The target was a nonstructural protein from Microviridae sp., or possibly one domain of it.

Target sequence: MIFKIFSVYDQKAECYLPPFYLPNRNVAVRTFQDSVNNPSHAFNHHPGDYVLVELGEFDDNSASFDIYPALKSLGTAFEYITKEGQPHESQ

Starting binder sequence: NNSNRKMEAMIEQRLQGVLPLLWMLADPNDPEMQEIKRMAESGEAELDEILTRLIRYVRRLIREAKERGSDDVEALEAALRMARFLRDLYRRIQ

This is the structural model for those sequences.
């Protein structure tokens, strides 16, 4: 199976979370969006601070990584806020 | 020996990368998740034990997600596949 490799950039801390592996971009976007729209998760409280990024691919048959020359930004948490998931003090 | 050490270090690094996904999908204050993280960071437990606990924990999360009809099931199943892959890899180099 080919996994896609993702991370979240924390713009305030200026660091990336340890990478995680999902089957495709759509699953990663849905997972991120669900976390962003959960009022109990940090991504909901400061959505402008977190950026979903795609880093490359991992093949679990060969244990090989194929890292992109430049990571792909998939957008800030703010771009994934739904009407129902908006922070209480939203603008 | 050198190849096995490098493979084991790679397995350990990838194990620590599974935890951020679980933090996004599960309660970060779950005692079992915190124990798995502690075991992985300390290096005191063998990787097979850590990965076996991780697999059991993710299977529990999958059951709970299915019971509540959560959209998280596909992401949790990917985490399970990765954890099983790492444990199978570790066992092959023993």
């Amino acid at each position: 199976m080919i996994f896609k490799i993702f991370s979240v950039y924390d713009q305030k801390a200026e660091c990336y979370l340890p990478p995680f592996y999902l089957p495709n971009r759509n699953v990663a976007v849905r997972t991120f969006q669900d976390s962003v729209n959960n009022p109990s998760h940090a991504f909901n409280h400061h959505p402008g601070d977190y950026v979903l990024v795609e880093l490359g691919e991992f093949d679990d048959n060969s244990a090989s990584f194929d890292i992109y020359p430049a990571l792909k930004s998939l957008g800030t948490a703010f771009e994934y806020i739904t009407k129902e998931g908006q922070p209480h003090e939203s603008q | 020996n050198n190849s096995n050490r490098k493979m084991e270090a790679m397995i350990e690094q990838r194990l620590q990368g599974v935890l951020p996904l679980l933090w996004m999908l599960a309660d970060p204050n779950d005692p079992e998740m915190q124990e798995i993280k502690r075991m992985a960071e300390s290096g005191e437990a063998e990787l097979d034990e850590i990965l076996t606990r991780l697999i059991r924990y993710v299977r529990r999360l999958i059951r709970e997600a299915k019971e509540r009809g959560s959209d998280d099931v596909e992401a949790l199943e990917a985490a399970l596949r990765m954890a099983r892959f790492l444990r199978d890899l570790y066992r092959r180099i023993q």

All structures and binding effects described here were predicted by modeling, and none should be taken as an experimental result.

## Candidate 1: E74L + M82R

Both mutations lay in binder helix 4. Glu74 had touched the target's Val27 and formed a salt bridge with its Arg30, while Met82 had rested against the target's Phe3, Tyr21 and Phe58. E74L + M82R left a binder predicted to be weaker, so the starting sequence remained the working design. No reliable binding mode emerged. Removing an ion pair and placing a charge among aromatic rings were both plausible causes.

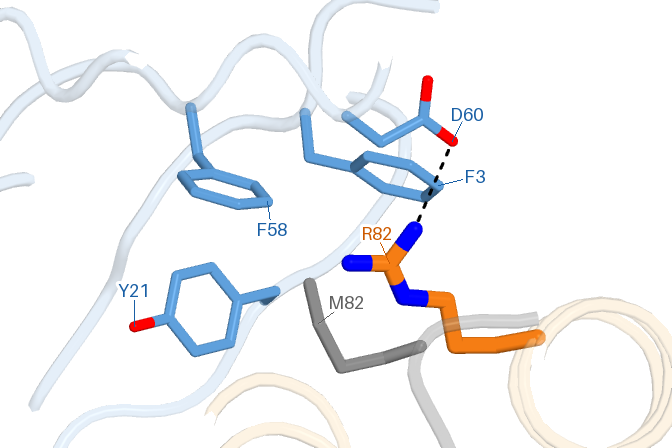
M82R beside target Phe3, Tyr21, Phe58 and Asp60, with the old side chain in gray, the new one in orange and target residues in blue. Dashes in these pictures mark polar contacts in a single prediction; the discussion ignores those that don't recur across predictions.

## Candidate 2: M24L + R81L

Met24, in binder helix 1, had contacted the target's Phe20 and Phe43 and made a backbone hydrogen bond to Ser35. Arg81, in helix 4, had lain against the target's Met1 and Phe3 and paired with Asp60. With M24L + R81L, the binder ended up binding worse in the model and could not be placed with confidence. Leucine preserved hydrophobic contact in principle, but offered neither methionine's flexibility nor arginine's charge.

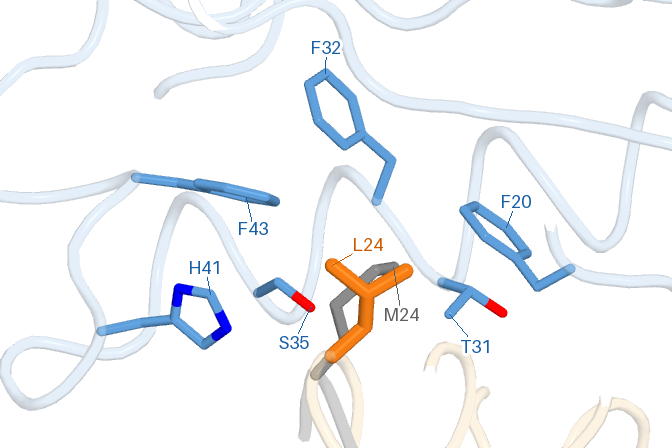
M24L with target Phe20, Thr31, Phe32, Ser35, His41 and Phe43.

## Candidate 3: L25D + R81E

Binder Leu25 had touched Thr31 on a target helix, and Arg81 had formed the salt bridge to the target's Asp60. Modeling suggested that, upon L25D + R81E, the binder lost affinity. Its position on the target was again uncertain. Each mutation would have put a carboxylate near a target aspartate, Asp34 or Asp60, so repulsion at either site might have been responsible.

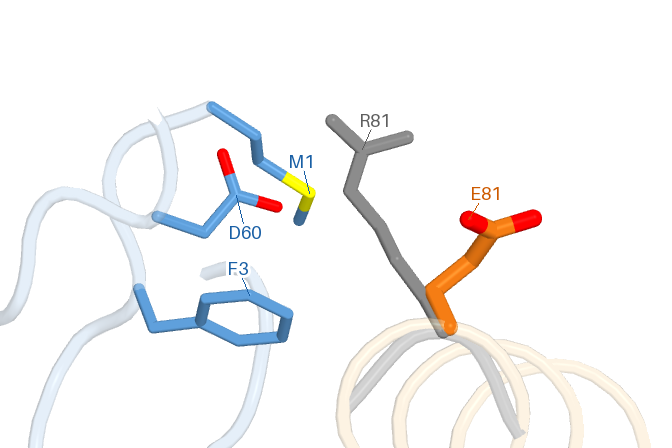
R81E, overlaid on the earlier design's pose, with target Met1, Phe3 and Asp60.

## Candidate 4: R81H

Here the only residue replaced was binder Arg81, the partner of the target's Met1, Phe3 and Asp60. R81H yielded a weaker binder in the prediction, with no dependable complex. Histidine is shorter than arginine and mostly neutral, and probably could not both cover the hydrophobic pair and engage Asp60. The leucine and glutamate variants were consistent with a need for length and positive charge.

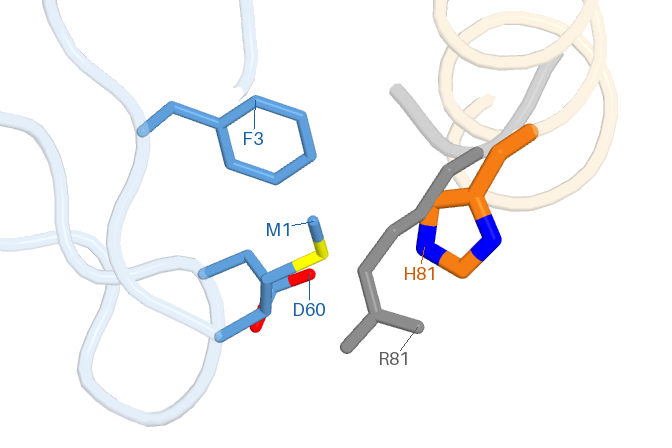
R81H with target Met1, Phe3 and Asp60.

## Candidate 5: M24L

This candidate changed only binder Met24, which had sat against the target's Phe20 and Phe43. As for M24L alone, the binder was expected to bind worse, and its placement remained unresolved. Even this conservative exchange was thus enough to unsettle the model. The site perhaps required a slender, unbranched chain that could bend between the rings.

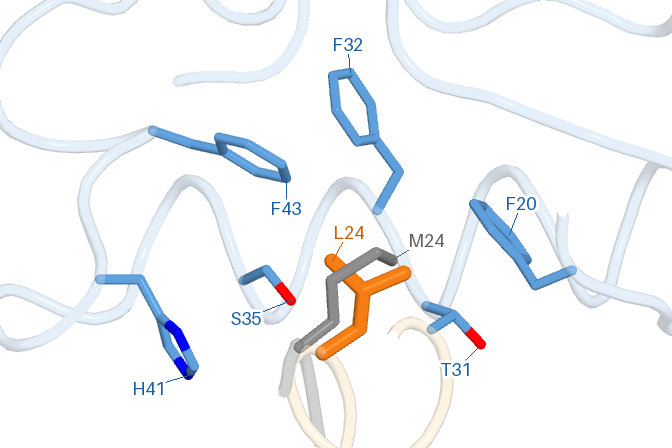
M24L among target Phe20, Thr31, Phe32, Ser35, His41 and Phe43.

## Candidate 6: R14M

Arg14, in binder helix 1, had hydrogen-bonded to the target's Tyr21 and leaned on both Tyr21 and Phe65. Modeling indicated that, upon R14M, the binder gained substantially in affinity, and this candidate became the working design.

Met14 gave up the hydrogen bond but kept both aromatic contacts and added the target's Phe58. A flexible, uncharged chain probably suited these strand residues better than a guanidinium group, which is costly to remove from water. Elsewhere, binder Gln16 and Trp23 reached the target's Pro18 and Ala42, respectively, while binder Glu74 lost its salt bridge to Arg30.

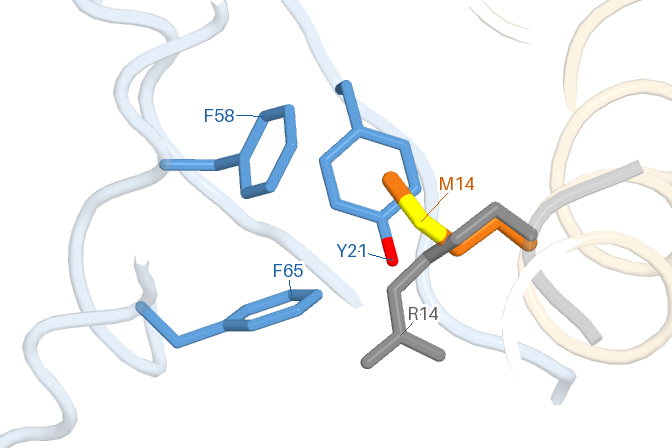
R14M with target Tyr21, Phe58 and Phe65.

## Candidate 7: M14R + A45V

Binder Met14 had engaged the target's Tyr21, Phe58 and Phe65, whereas Ala45, in a binder loop, had made no lasting contact. M14R + A45V left a binder predicted to be much weaker.

Arg14 touched only Phe65, and Val45 stayed off the interface. Binder Glu74 recovered its salt bridge, but Gln16, Trp23 and Phe85 lost contacts with the target's Pro18, Ala42 and Ala63, respectively. Since the result mirrored candidate 6, the return of arginine was the likelier cause.

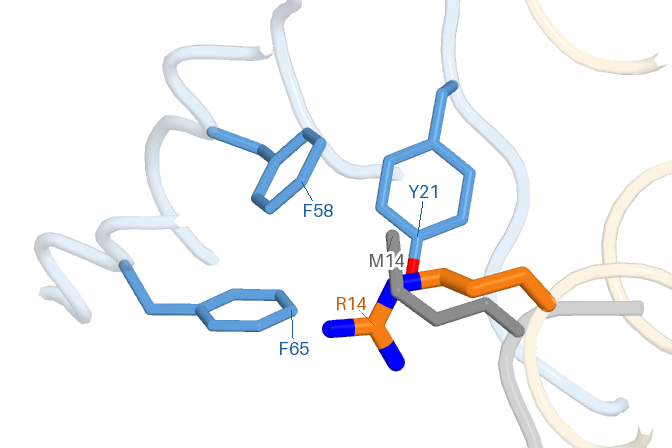
M14R with target Tyr21, Phe58 and Phe65.

## Candidate 8: P20F + L25K

In binder helix 1, Pro20 had touched only the target's Pro18, and Leu25 only its Thr31. With P20F + L25K, the binder ended up with better predicted binding, and both mutations joined Met14 in the working design.

The new phenylalanine spread across the target's Val8, Leu17, Pro18, Phe20 and Phe43. Lys25 still lay along Thr31 and added a salt bridge to Asp34. Binder Glu74 also picked up the target's Pro23, while Trp23 left Ala42. Wider hydrophobic coverage and the new ion pair could each have contributed.

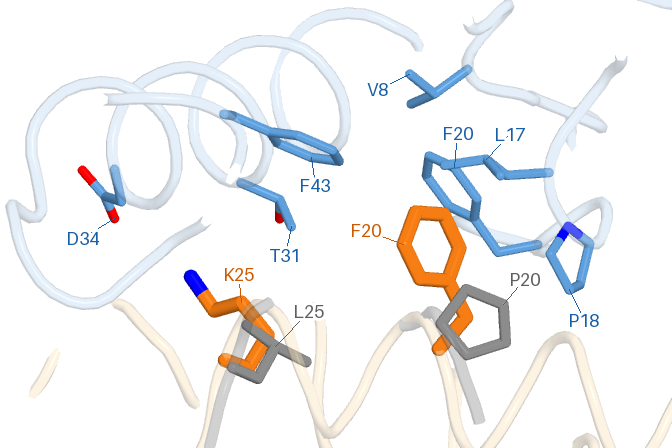
P20F + L25K with target Val8, Leu17, Pro18, Phe20, Thr31, Asp34 and Phe43.

## Candidate 9: Q16V + M24Y

Binder Gln16 had rested on the target's Pro18, and Met24 now lay among the target's Phe20, Thr31, Ser35 and Phe43. Modeling suggested that Q16V + M24Y cost the binder affinity.

Val16 kept Pro18. Tyr24 hydrogen-bonded to the target's His41 but lost Phe20, Thr31 and the backbone bond to Ser35. Binder Phe20 lost the target's Val8 and Phe43, and Trp23 also left Phe43. New hydrogen bonds from binder Lys25 to Thr31 and from Glu74 to Asn24 apparently did not compensate. The bulky tyrosine may have displaced its neighbors, although Q16V could not be excluded.

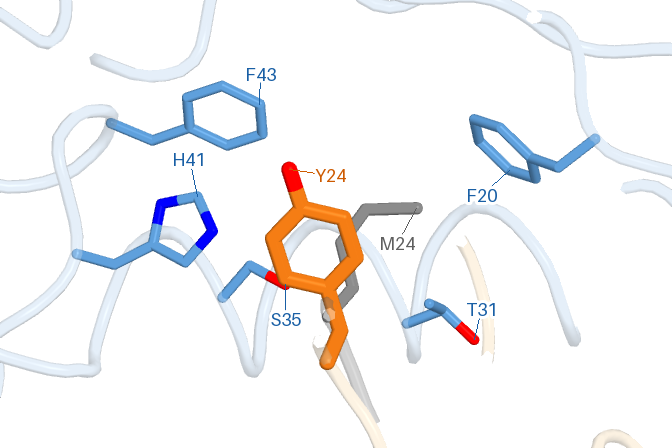
M24Y with target Phe20, Thr31, Ser35, His41 and Phe43.

## Candidate 10: M82I

Binder Met82 had occupied the patch formed by the target's Phe3, Tyr21 and Phe58. M82I left an equally good binder, as far as the model could tell, and methionine was retained. Ile82 touched the same rings. Considered alongside the arginine in candidate 1, this suggested that hydrophobicity mattered more here than exact shape.

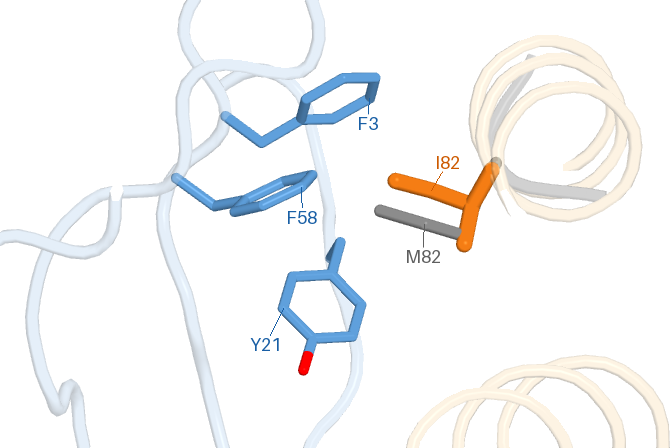
M82I with target Phe3, Tyr21 and Phe58.

## Candidate 11: G17I

Gly17, in binder helix 1, had only grazed the target's Pro18, Pro19 and Phe20. As for G17I, the binder was predicted to bind far worse, and no credible arrangement of the complex was found. Glycine's lack of a side chain probably let the helix approach this stretch closely, leaving no room for a branched isoleucine.

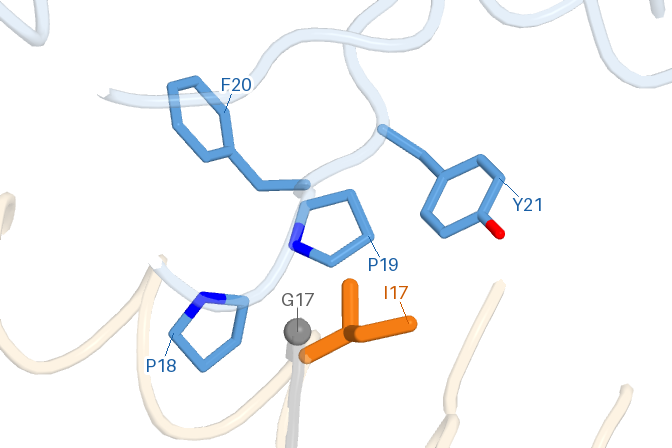
G17I with target Pro18, Pro19, Phe20 and Tyr21.

## Candidate 12: F85W

Phe85, in binder helix 4, had covered the target's Phe58, Asp60 and Ala63. Modeling indicated that, upon F85W, the binder retained about the same affinity, and the working design was unchanged. Trp85 kept these partners and added a hydrogen bond to the Asp60 backbone. That bond may simply have replaced one to water, giving little net benefit.

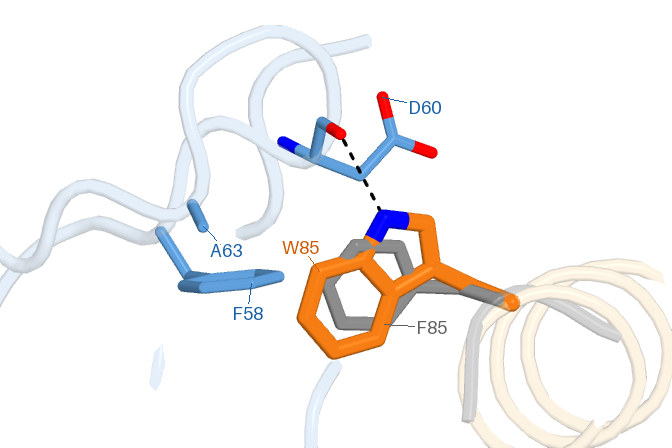
F85W with target Phe58, Asp60 and Ala63.

## Candidate 13: E74A + A75D

In the working design, binder Glu74 contacted the target's Pro23 and Val27 and again paired with Arg30. Its neighbor Ala75 only brushed the target's Leu22, Val27 and Thr31. E74A + A75D produced a binder expected to be weaker.

Asp75 took over Val27 and the Arg30 salt bridge, while Ala74 scarcely reached Pro23. The salt bridges from binder Lys25 to Asp34 and from Asp71 to Arg30 disappeared, though Asp71 also moved away from the like-charged Asp34. Shifting the acid by one position thus seemed to disturb the surrounding charge network.

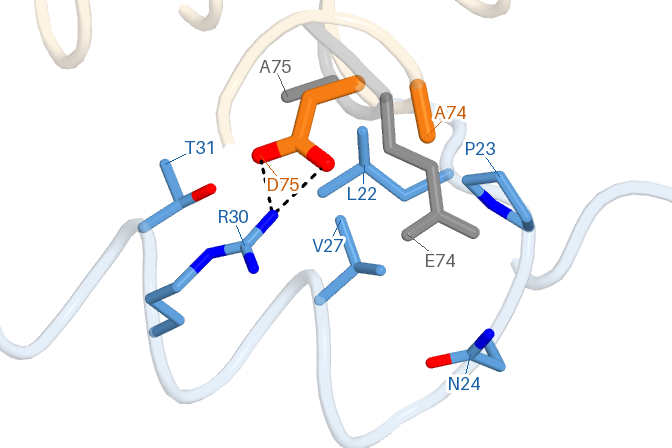
E74A + A75D with target Leu22, Pro23, Asn24, Val27, Arg30 and Thr31.

## Candidate 14: M24I + F85W

Binder Met24 had spanned the target's Phe20, Thr31, Ser35 and Phe43, and Phe85 had lain over Phe58, Asp60 and Ala63. With M24I + F85W, the binder ended up binding worse in the prediction.

Trp85 behaved as it had alone, which implicated M24I. Ile24 kept Thr31 and Ser35 but lost both rings and the backbone hydrogen bond. Binder Phe20 and Trp23 also lost the target's Val8 and Phe43, respectively. Like leucine and tyrosine, isoleucine apparently could not reproduce methionine's fit.

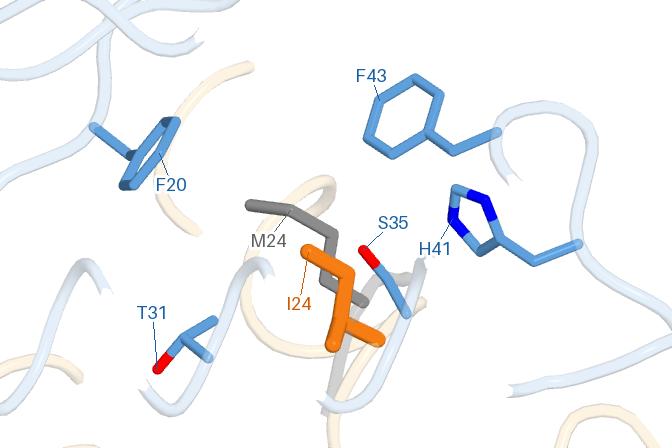
M24I with target Phe20, Thr31, Ser35, His41 and Phe43.

## Candidate 15: A45V + F85W

Binder Ala45 had made no persistent target contact, while Phe85 had touched the target's Phe58, Asp60 and Ala63. Modeling suggested that the binder kept roughly its previous affinity upon A45V + F85W, and neither mutation was adopted. Val45 remained outside the interface, and Trp85 again bonded to the Asp60 backbone. The apparent neutrality of A45V supported attributing the outcome of candidate 7 to Arg14.

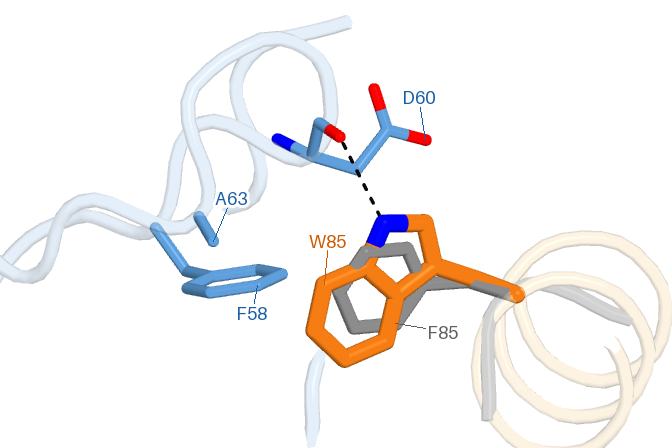
F85W beside target Phe58, Asp60 and Ala63.

## Candidate 16: F20V

Binder Phe20 had contacted the target's Val8, Leu17, Pro18, Phe20 and Phe43. F20V left a binder predicted to be about as good, and phenylalanine stayed in the working design.

Val20 touched only the target's Pro18 and Phe20. Binder Leu21 lost the target's Phe20, while Trp23 regained Ala42. The contacts did not readily explain so little change. The large ring was apparently dispensable, so the gain in candidate 8 may have come from Lys25, from removing a helical proline, or from both.

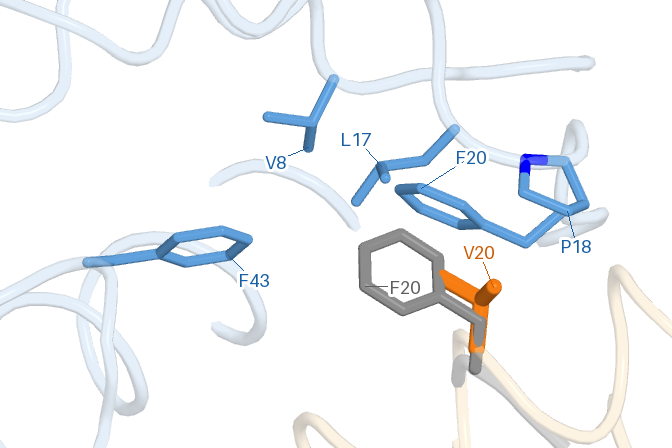
F20V with target Val8, Leu17, Pro18, Phe20 and Phe43.

## Candidate 17: M14F

Binder Met14 had reached the target's Tyr21, Phe58 and Phe65. As for M14F, the binder was expected to bind worse, and the mutation was set aside. Phe14 kept Tyr21 and Phe65 but, like arginine, missed Phe58. Hydrophobicity alone therefore seemed insufficient, and the rigid ring probably could not follow methionine's path into the cluster.

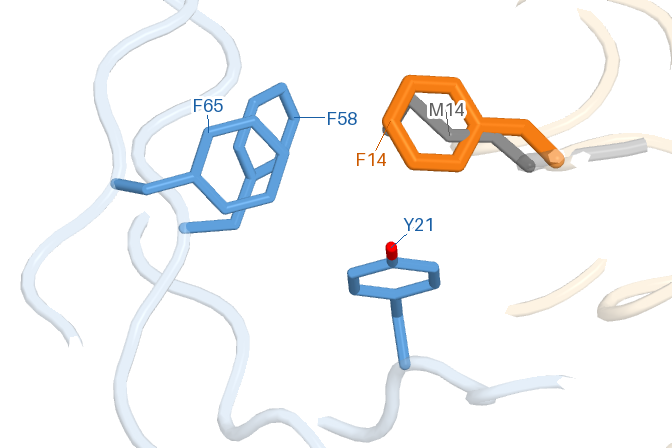
M14F with target Tyr21, Phe58 and Phe65.

## The final design and the target's preferences

The best design overall was candidate 8, carrying R14M + P20F + L25K. It had a confidently modeled interface and was predicted to bind far better than the starting binder.

Final binder sequence: NNSNRKMEAMIEQMLQGVLFLLWMKADPNDPEMQEIKRMAESGEAELDEILTRLIRYVRRLIREAKERGSDDVEALEAALRMARFLRDLYRRIQ

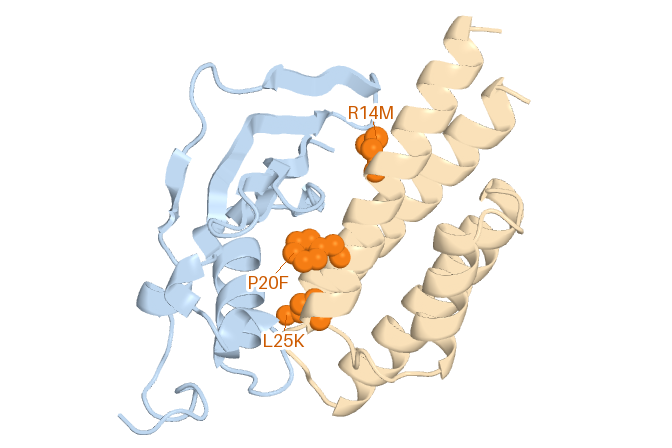
The whole final complex, with the target in pale blue, the binder in pale orange and side chains that differ from the start as orange spheres.

The predictions favored hydrophobic side chains of the appropriate shape on binder helices 1 and 4. Methionine was preferred at position 14, against the target's Tyr21, Phe58 and Phe65, and at position 24, against its Phe20 and Phe43. Position 17 favored glycine, presumably for close approach. Other binder sites were more permissive, accepting phenylalanine or valine at 20, methionine or isoleucine at 82, and phenylalanine or tryptophan at 85.

Around this core, the predictions favored complementary charges: binder Arg81 at the target's Asp60 and, on the less direct evidence of paired mutations, Lys25 at Asp34 and Glu74 at Arg30. They argued against arginine or phenylalanine at binder position 14, a bulky residue at 17, branched or aromatic replacements at 24, and giving up arginine at 81. More tentatively, they also disfavored acids facing the target's aspartates and a charge at position 82 among its aromatic rings.